The target is a DUF4157 domain-containing protein from unclassified Chloroflexota.

Target sequence: MRVIRYCGRERLPGGERIWRRLALRAGFAGTLCVFGYGVGGRPGGEQRKAERTGELGGIGLADYEPGLIRVWLPCACQAADLDPDQLAAEGSDPLSSFAHELGHHVQHRRRGAYWNEAVAERYGRLLLRELS

Starting minibinder sequence: MSALAEEVVAIIRDPSLSEDEKMAALGDLIDRMTLADLLEVLRAIMGDPEYPDWAEDVYRLHVRAYREDGASEEAARRNARGDVIAFLVEYLDN

Backbone model:
């Protein structure tokens, strides 16, 4: 897995080694892009994207497409002023969000589609079990 | 390394074959592989000295994923071997 940091100061909670082990368990060979809060208006109010994809609720701290996972996390280098929607999303665990997106990868490999959030969440929980 | 594992590694690494051609050539070998053969192939292509048990951990996780979806233990093990080999083919092409 290739890891790209937007400003170079983004820190992966628990250390990059744990994130690389999760990716390895899921069989994900693609790219992880790491952003600070506020980059691309995330976390928060990208309701138009959710409406277009048929997803309900706000935009999470991560997303998935084949070969690419993007994660947003707290970083002083990008988030001088966050709006209320972005602040409301801060309660999410970035590692659990990453595992959920890896769940989309596992879904894609096994089923050819990757859009089902309940299946992705189930696989994400499996990936996190017994990691230690 | 076993002769079957060596043949599998050679096919996965063959730069003249597309991913689809590799998977077609591997089908019968995947059916005949033991777990020991699979772990040898994984370690030969994706060794990690800081995670020595990762090859077995990856395989067992995929078996569990199939079992949670309702597959029998036998079917889950066969399908997990296939998925792990498909990952290695994709891994080397990226």
């Amino acid at each position: 897995m290739r890891v790209i940091r937007y400003c170079g100061r983004e820190r992966l909670p628990g250390g990059e080694r744990i994130w690389r082990r999760l990716a390895l368990r899921a069989g994900f060979a693609g790219t992880l892009c790491v952003f600070g809060y506020g980059v691309g208006g995330r976390p928060g109010g990208e309701q138009r994207k959710a409406e277009r994809t048929g997803e309900l609720g706000g935009i999470g701290l991560a997303d998935y497409e084949p070969g690419l996972i993007r994660v947003w996390l707290p970083c002083a280098c990008q988030a001088a002023d966050l709006d209320p929607d972005q602040l409301a999303a801060e309660g999410s665990d970035p590692l659990s969000s990453f595992a959920h997106e890896l769940g989309h990868h596992v879904q894609h490999r096994r089923r050819g589609a990757y859009w089902n959030e309940a299946v992705a969440e189930r696989y994400g929980r499996l990936l996190l079990r017994e990691l230690s | 390394m076993s002769a079957l594992a060596e043949e599998v590694v050679a096919i996965i690494r063959d730069p003249s074959l597309s991913e689809d051609e590799k998977m077609a050539a591997l089908g019968d070998l995947i059916d005949r592989m033991t777990l020991a053969d699979l772990l040898e192939v994984l370690r030969a292509i994706m060794g990690d000295p800081e995670y020595p048990d990762w090859a077995e951990d990856v395989y067992r996780l995929h078996v569990r994923a199939y079992r949670e979806d309702g597959a029998s233990e036998e079917a889950a093990r066969r399908n997990a071997r296939g998925d792990v080999i498909a990952f290695l083919v994709e891994y080397l092409d990226n």

Every structure and binding outcome described here is predicted by a model, and none is measured.

Problem: Does lysine in place of Tyr66, on the binder's helix 4, leave predicted binding intact?

Solution: No, it impairs predicted binding. The swap trades an aromatic ring for a flexible, positively charged chain, but neither design is placed reliably on the target, so contacts cannot explain the loss. The starting design remains the parent sequence, the best so far and the one that receives the next swap.

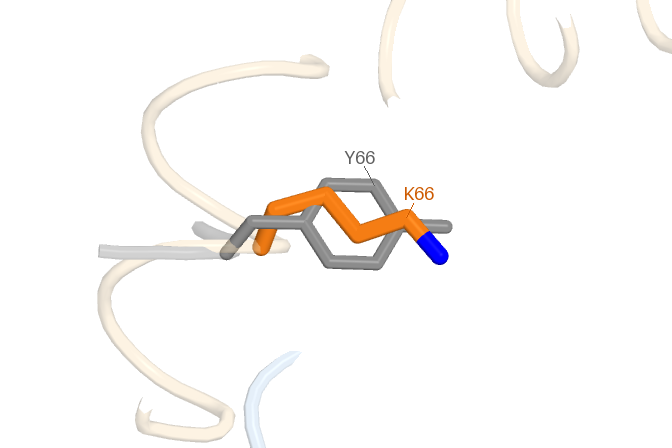
Lysine (orange) in place of binder Tyr66 (gray), with the old binder laid onto the new pose and no target residue (otherwise blue) near enough to draw. In every panel, a dashed line is a polar contact in that particular model; the text follows the consensus of the predictions, so the two can differ.

Problem: Explain whether the design with alanine in place of Phe87, on helix 5, gains or loses predicted affinity compared with the parent sequence.

Solution: It loses predicted affinity. Alanine removes most of a large hydrophobic side chain, though with both poses uncertain, no particular contact can be blamed.

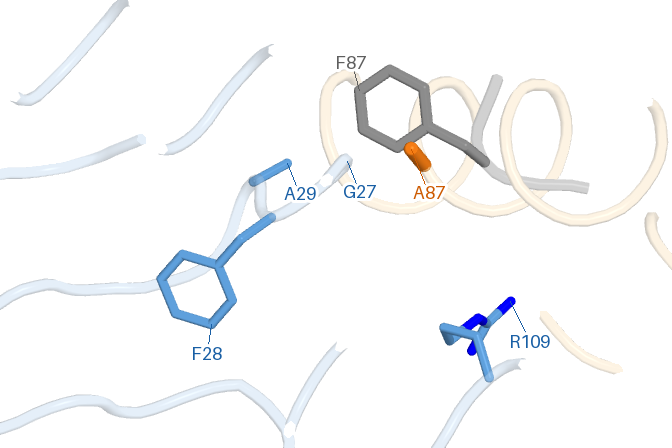
Alanine in place of binder Phe87, with target Gly27, Phe28, Ala29 and Arg109.

Problem: Should phenylalanine in place of Glu50, in a binder loop, plus lysine in place of Arg64, on helix 4, be expected to improve binding?

Solution: No, the design is predicted to lose binding. One swap removes a negative charge and the other keeps a positive one. Without a dependable pose before or after, the cause stays open.

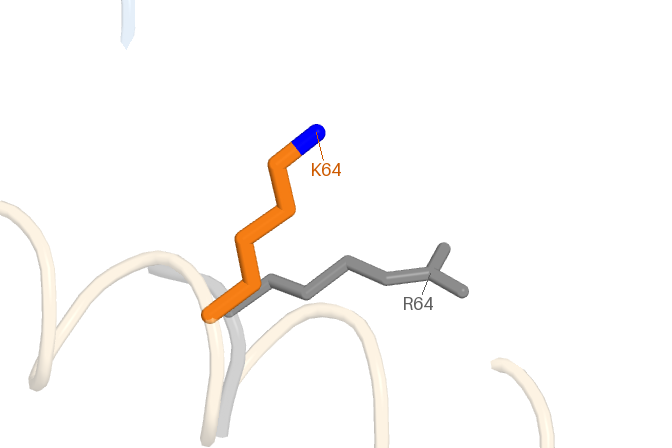
Lysine in place of binder Arg64, with the old binder overlaid on the new pose and no target residue in drawing range.

Problem: Does modelled binding survive tryptophan in place of Asp57 together with isoleucine in place of Glu68, both on helix 4?

Solution: Modelled binding is impaired. Two acidic side chains become hydrophobic, which may suit this arginine-rich target poorly, but the binder's placement remains unsettled and neither swap can be singled out.

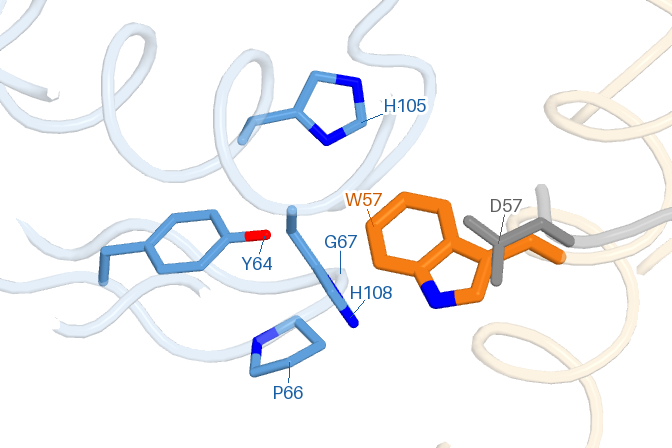
Tryptophan in place of binder Asp57, with the old binder overlaid on the new pose, beside target Tyr64, Pro66, Gly67, His105 and His108.

Problem: Explain whether phenylalanine in place of Asp57, alone, raises or lowers predicted affinity.

Solution: It lowers predicted affinity. Exchanging this carboxylate for an aromatic ring is therefore unfavorable by itself, although there is no trustworthy pose to show why.

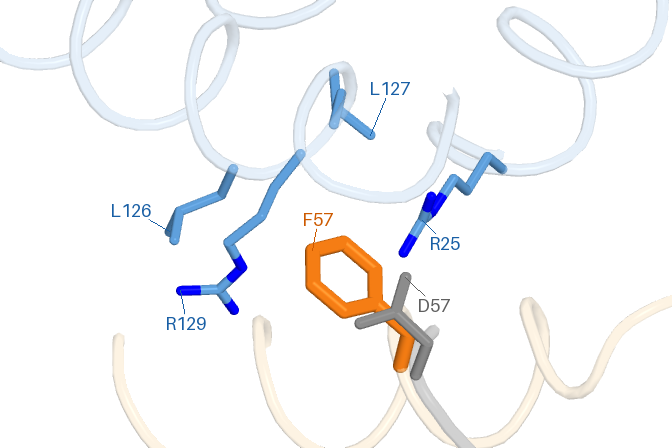
Phenylalanine in place of binder Asp57, with the old binder overlaid on the new pose, beside target Arg25, Leu126, Leu127 and Arg129.

Problem: Should lysine in place of Arg64, combined with threonine in place of Ala86 on helix 5, count as a predicted gain of binding?

Solution: No, it is a predicted loss. Lysine offers fewer hydrogen bonds than arginine, and branched threonine suits helices less well than alanine. Either could matter, and the uncertain poses cannot decide between them.

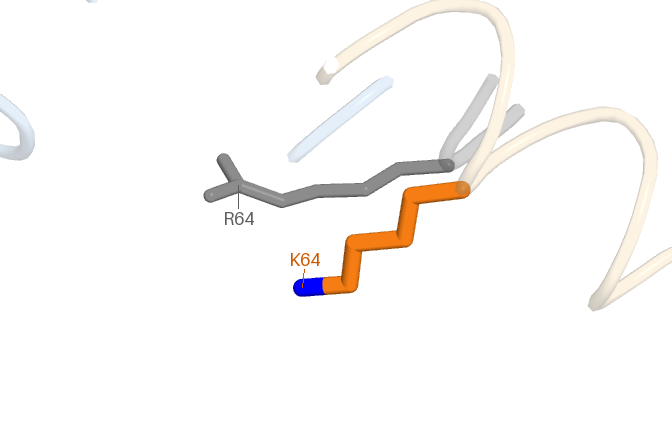
Lysine in place of binder Arg64, with the old binder overlaid on the new pose and no target residue close enough to show.

Problem: Does tyrosine in place of Asp57 leave computed binding intact?

Solution: No, computed binding suffers, again without a reliable pose. Like phenylalanine, tyrosine falls short of aspartate despite its hydroxyl, suggesting that this position prefers a negative charge or a small side chain. The parent sequence is still the starting design.

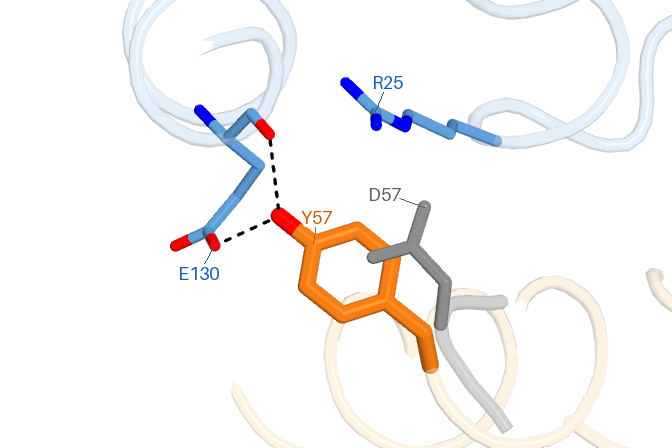
Tyrosine in place of binder Asp57, with target Arg25 and Glu130.

Problem: Explain whether the design with tryptophan in place of Leu61 and valine in place of Ala65, both on helix 4, gains or loses predicted affinity.

Solution: It gains predicted affinity by a wide margin and becomes the parent sequence. The binder now adopts a well-defined pose. Its Trp61 lies against target Arg25, Val106, Leu126 and Leu127 and hydrogen-bonds to the Leu126 backbone. One turn along, Val65 meets target Arg110, Tyr123 and Leu126. The larger side chains probably cover a hydrophobic patch more fully, though the credit cannot be divided between them.

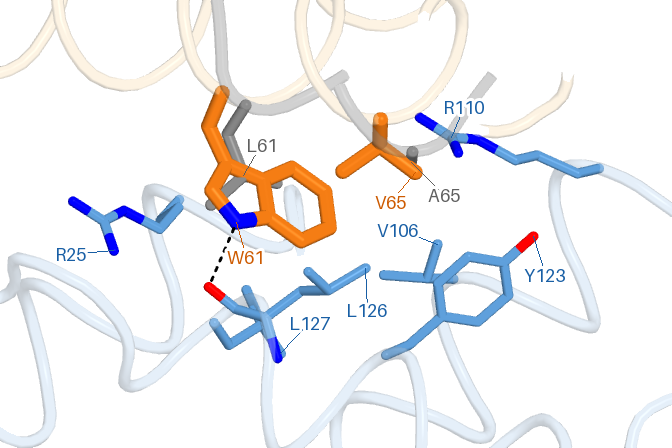
Tryptophan in place of binder Leu61 and valine in place of Ala65, with target Arg25, Val106, Arg110, Tyr123, Leu126 and Leu127.

Problem: Should glutamine in place of Tyr66 be considered a gain-of-binding swap in the model?

Solution: No, it loses modelled binding. Tyr66 both rests against target Arg110 and hydrogen-bonds to it, whereas glutamine only grazes it. Elsewhere, binder His62 loses its hydrogen bond to Arg110, Val65 its contact with target Leu126, and Glu68 its salt bridge to target Arg129. The ring may help seat this whole stretch of helix.

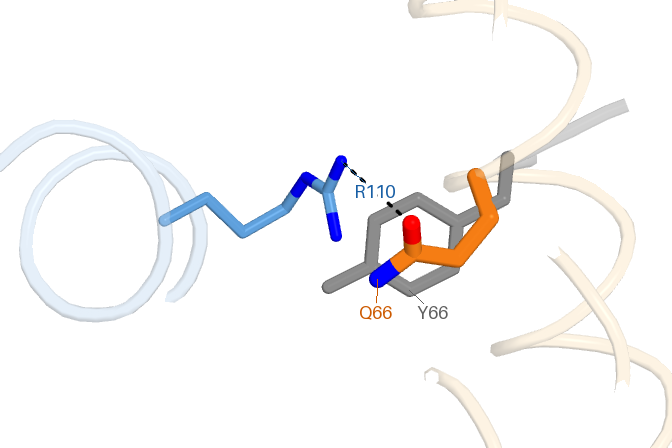
Glutamine in place of binder Tyr66, with target Arg110.

Problem: Do glutamine in place of Asp83 and arginine in place of Glu90, both on helix 5, leave predicted binding intact?

Solution: No, they severely impair predicted binding, and the pose becomes uncertain. In the parent sequence, Asp83 lies against target Arg109 and forms a salt bridge with Arg110, while Glu90 pairs with Arg109. Neutralizing one acid and reversing the other's charge plausibly turns attraction into repulsion, but each swap's share is unknown.

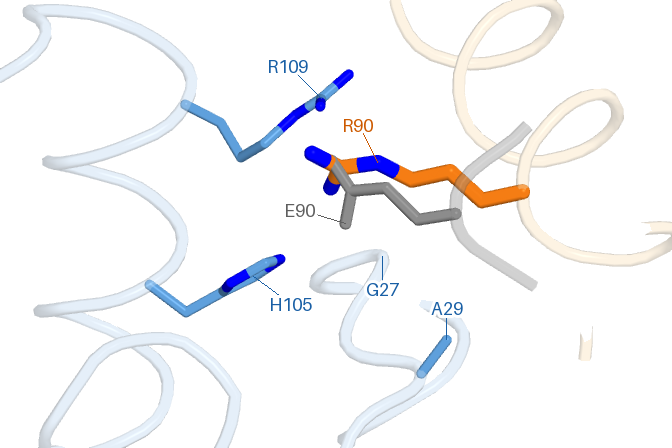
Arginine in place of binder Glu90, with target Gly27, Ala29, His105 and Arg109.

Problem: Explain whether aspartate in place of Trp54, on helix 4, raises or lowers computed affinity relative to the parent sequence.

Solution: It raises computed affinity, and the swap is carried forward. Tryptophan touches only target Leu24. Aspartate keeps that contact and also meets target Arg21, forming a salt bridge with it. Complementary charge appears to be worth more here than hydrophobic bulk.

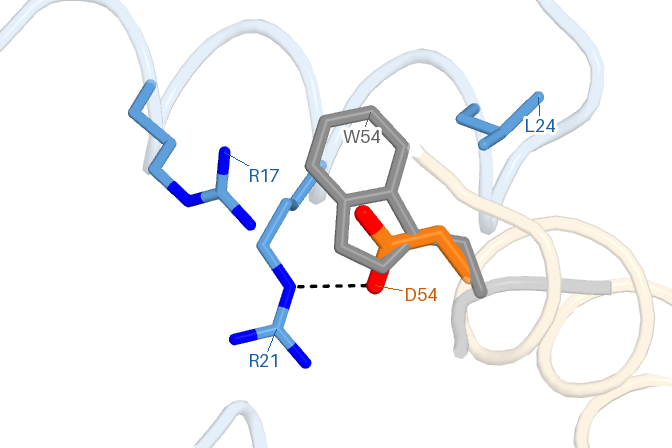
Aspartate in place of binder Trp54, with target Arg17, Arg21 and Leu24.

Problem: Should glutamine in place of His62, on helix 4, be considered a predicted gain-of-binding swap?

Solution: No, predicted binding falls, so His62 stays. Glutamine preserves histidine's hydrogen bond to target Arg110 and adds one to the backbone of target Arg25. Binder Val65 also gains contact with Arg110, and binder Asp69 a hydrogen bond to target Tyr123. These contacts do not explain the loss: a design can add interactions and still fare worse.

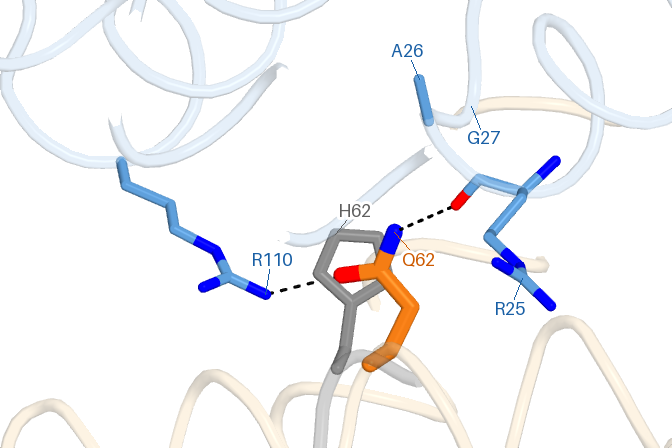
Glutamine in place of binder His62, with target Arg25, Ala26, Gly27 and Arg110.

Problem: Do leucine in place of Asp54 and aspartate in place of Val65 leave modelled binding intact?

Solution: No, modelled binding drops sharply, and the binder has no reliable placement. Leucine cannot reproduce the salt bridge to target Arg21, and aspartate puts a charge where valine lies against target Tyr123 and Leu126. Burying a carboxylate is generally costly, but either swap or both could be responsible.

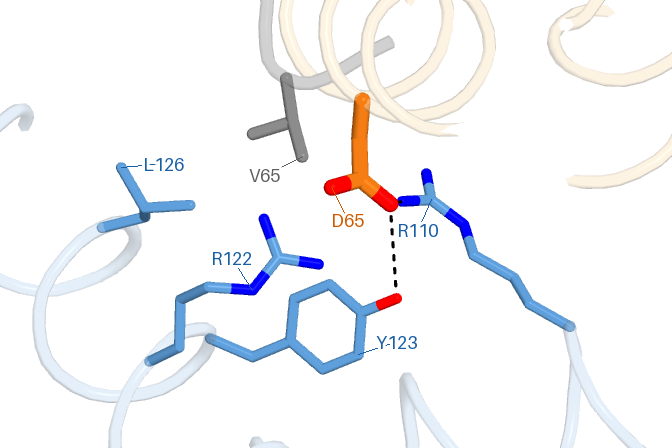
Aspartate in place of binder Val65, with target Arg110, Arg122, Tyr123 and Leu126.

Problem: Explain whether the design with glutamine in place of Tyr91, on helix 5, gains or loses predicted affinity.

Solution: It loses a great deal of predicted affinity. Tyrosine only brushes target Ala29, and glutamine makes similarly faint contact with target Met1 and Ala29, so the interface does not account for the drop. The ring might instead support the binder's own fold.

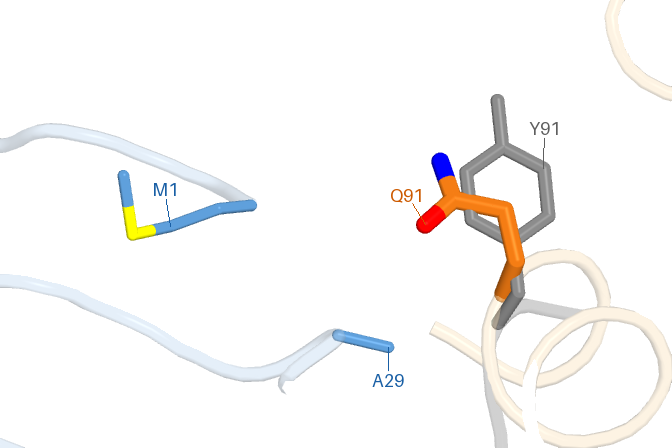
Glutamine in place of binder Tyr91, with target Met1 and Ala29.

Problem: Should tryptophan in place of Asp83 be expected to strengthen binding?

Solution: No, expected binding is far weaker. Tryptophan lies against target Ala26 and Gly27, giving up aspartate's contact with Arg109 and salt bridge to Arg110. Binder Val65 gains contact with Arg110 but leaves target Leu126, Tyr66 loses its hydrogen bond to Arg110, and Phe87 parts from target Phe28. Lost charge and added bulk seem to unsettle both helices.

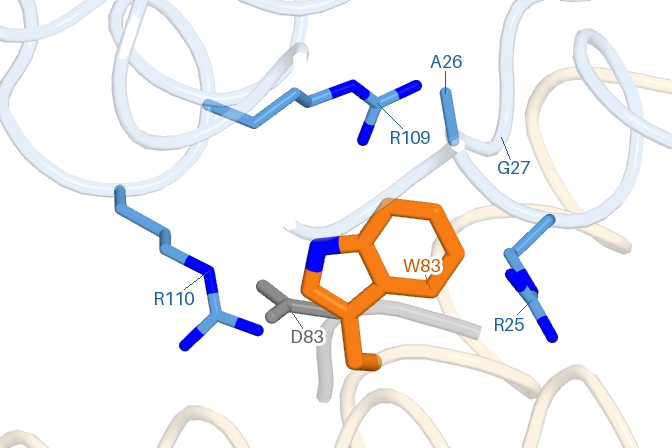
Tryptophan in place of binder Asp83, with target Arg25, Ala26, Gly27, Arg109 and Arg110.

Problem: Does isoleucine in place of Ala86 leave predicted binding intact?

Solution: No, it impairs predicted binding. Both residues sit against target Arg109, and binder Val65 gains contact with target Arg110, so the contacts offer no clear cause. Isoleucine, like the threonine tried earlier alongside another swap, branches near the backbone and may fit this helix less comfortably than alanine.

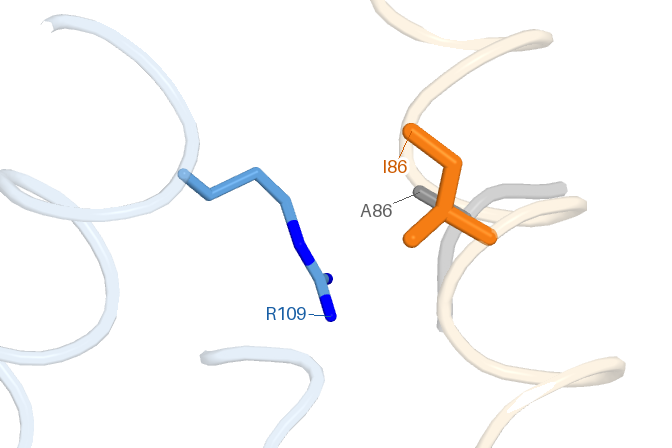
Isoleucine in place of binder Ala86, with target Arg109.

Problem: Explain whether threonine in place of Trp61 raises or lowers modelled affinity.

Solution: It lowers modelled affinity drastically, leaving no dependable pose. Threonine is presumably too short to span target Arg25, Val106, Leu126 and Leu127, or to replace the indole's hydrogen bond to the Leu126 backbone. This single swap shows that Trp61 matters even with Val65 present.

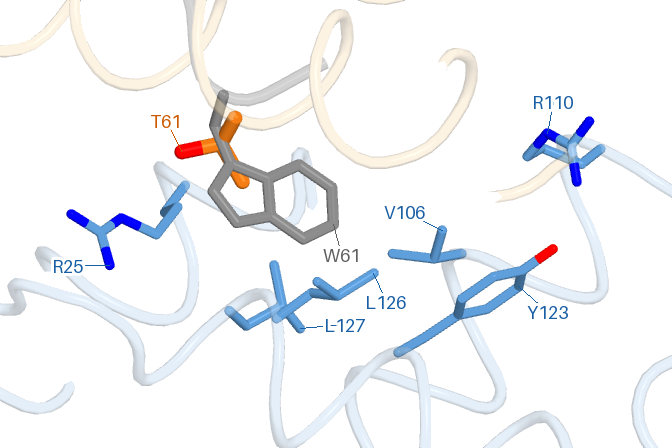
Threonine in place of binder Trp61, with target Arg25, Val106, Arg110, Tyr123, Leu126 and Leu127.

Problem: Should glutamine in place of Val58, on helix 4, be considered a predicted gain-of-binding swap?

Solution: Yes, it gains predicted binding and joins the parent sequence. Valine simply touches target Leu24, whereas glutamine hydrogen-bonds to that residue's backbone and lies along target Arg25 and Gly27. Binder Tyr51 also gains a hydrogen bond to target Arg17. The longer, polar side chain probably suits the backbone accessible near the end of this target helix.

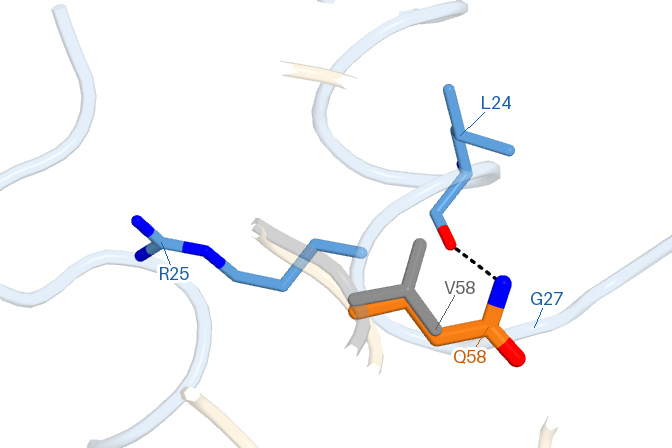
Glutamine in place of binder Val58, with target Leu24, Arg25 and Gly27.

The best design overall carries aspartate in place of Trp54, glutamine in place of Val58, tryptophan in place of Leu61 and valine in place of Ala65. Its interface is confidently modelled, and its predicted binding far exceeds that of the starting design.

Final sequence: MSALAEEVVAIIRDPSLSEDEKMAALGDLIDRMTLADLLEVLRAIMGDPEYPDDAEDQYRWHVRVYREDGASEEAARRNARGDVIAFLVEYLDN

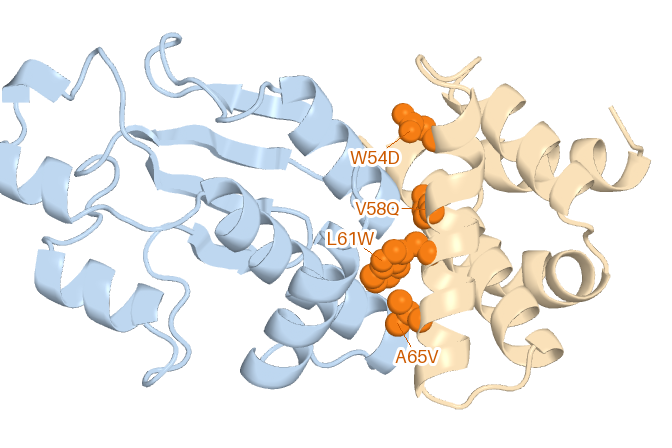
The whole final complex, with the target pale blue, the binder pale orange and the side chains that differ from the start as orange spheres.

Against this target, the predictions favor a hydrophobic center on binder helix 4. Position 61 calls for tryptophan, reaching target Arg25, Val106, Leu126 and Leu127, and is well accompanied by a compact nonpolar valine at 65 against target Tyr123 and Leu126. Aromatic rings are preferred at 66, beside target Arg110, and at 87, over target Leu24 and the loop from Gly27 to Ala29. Glutamine at 58 adds a hydrogen bond to the target backbone.

Around that center, the predictions favor acids facing the target's arginines. In the final model, binder Asp54 pairs with Arg21, Asp57 with Arg25, Glu68 with Arg129, Asp69 with Arg110 and Arg122, and Glu90 with Arg109, though only the first two positions are tested singly. Binder Asp83, which ends with a backbone hydrogen bond to target Arg109, is also worth keeping, as are Ala86, His62 and Tyr91, whose value the contacts leave unexplained.

The predictions argue against shrinking position 61, removing the rings at 66, 87 or 91, and putting aromatic bulk at 54, 57 or 83. On the weaker evidence of paired swaps, they also discourage a negative charge at 65 and a positive charge at 90.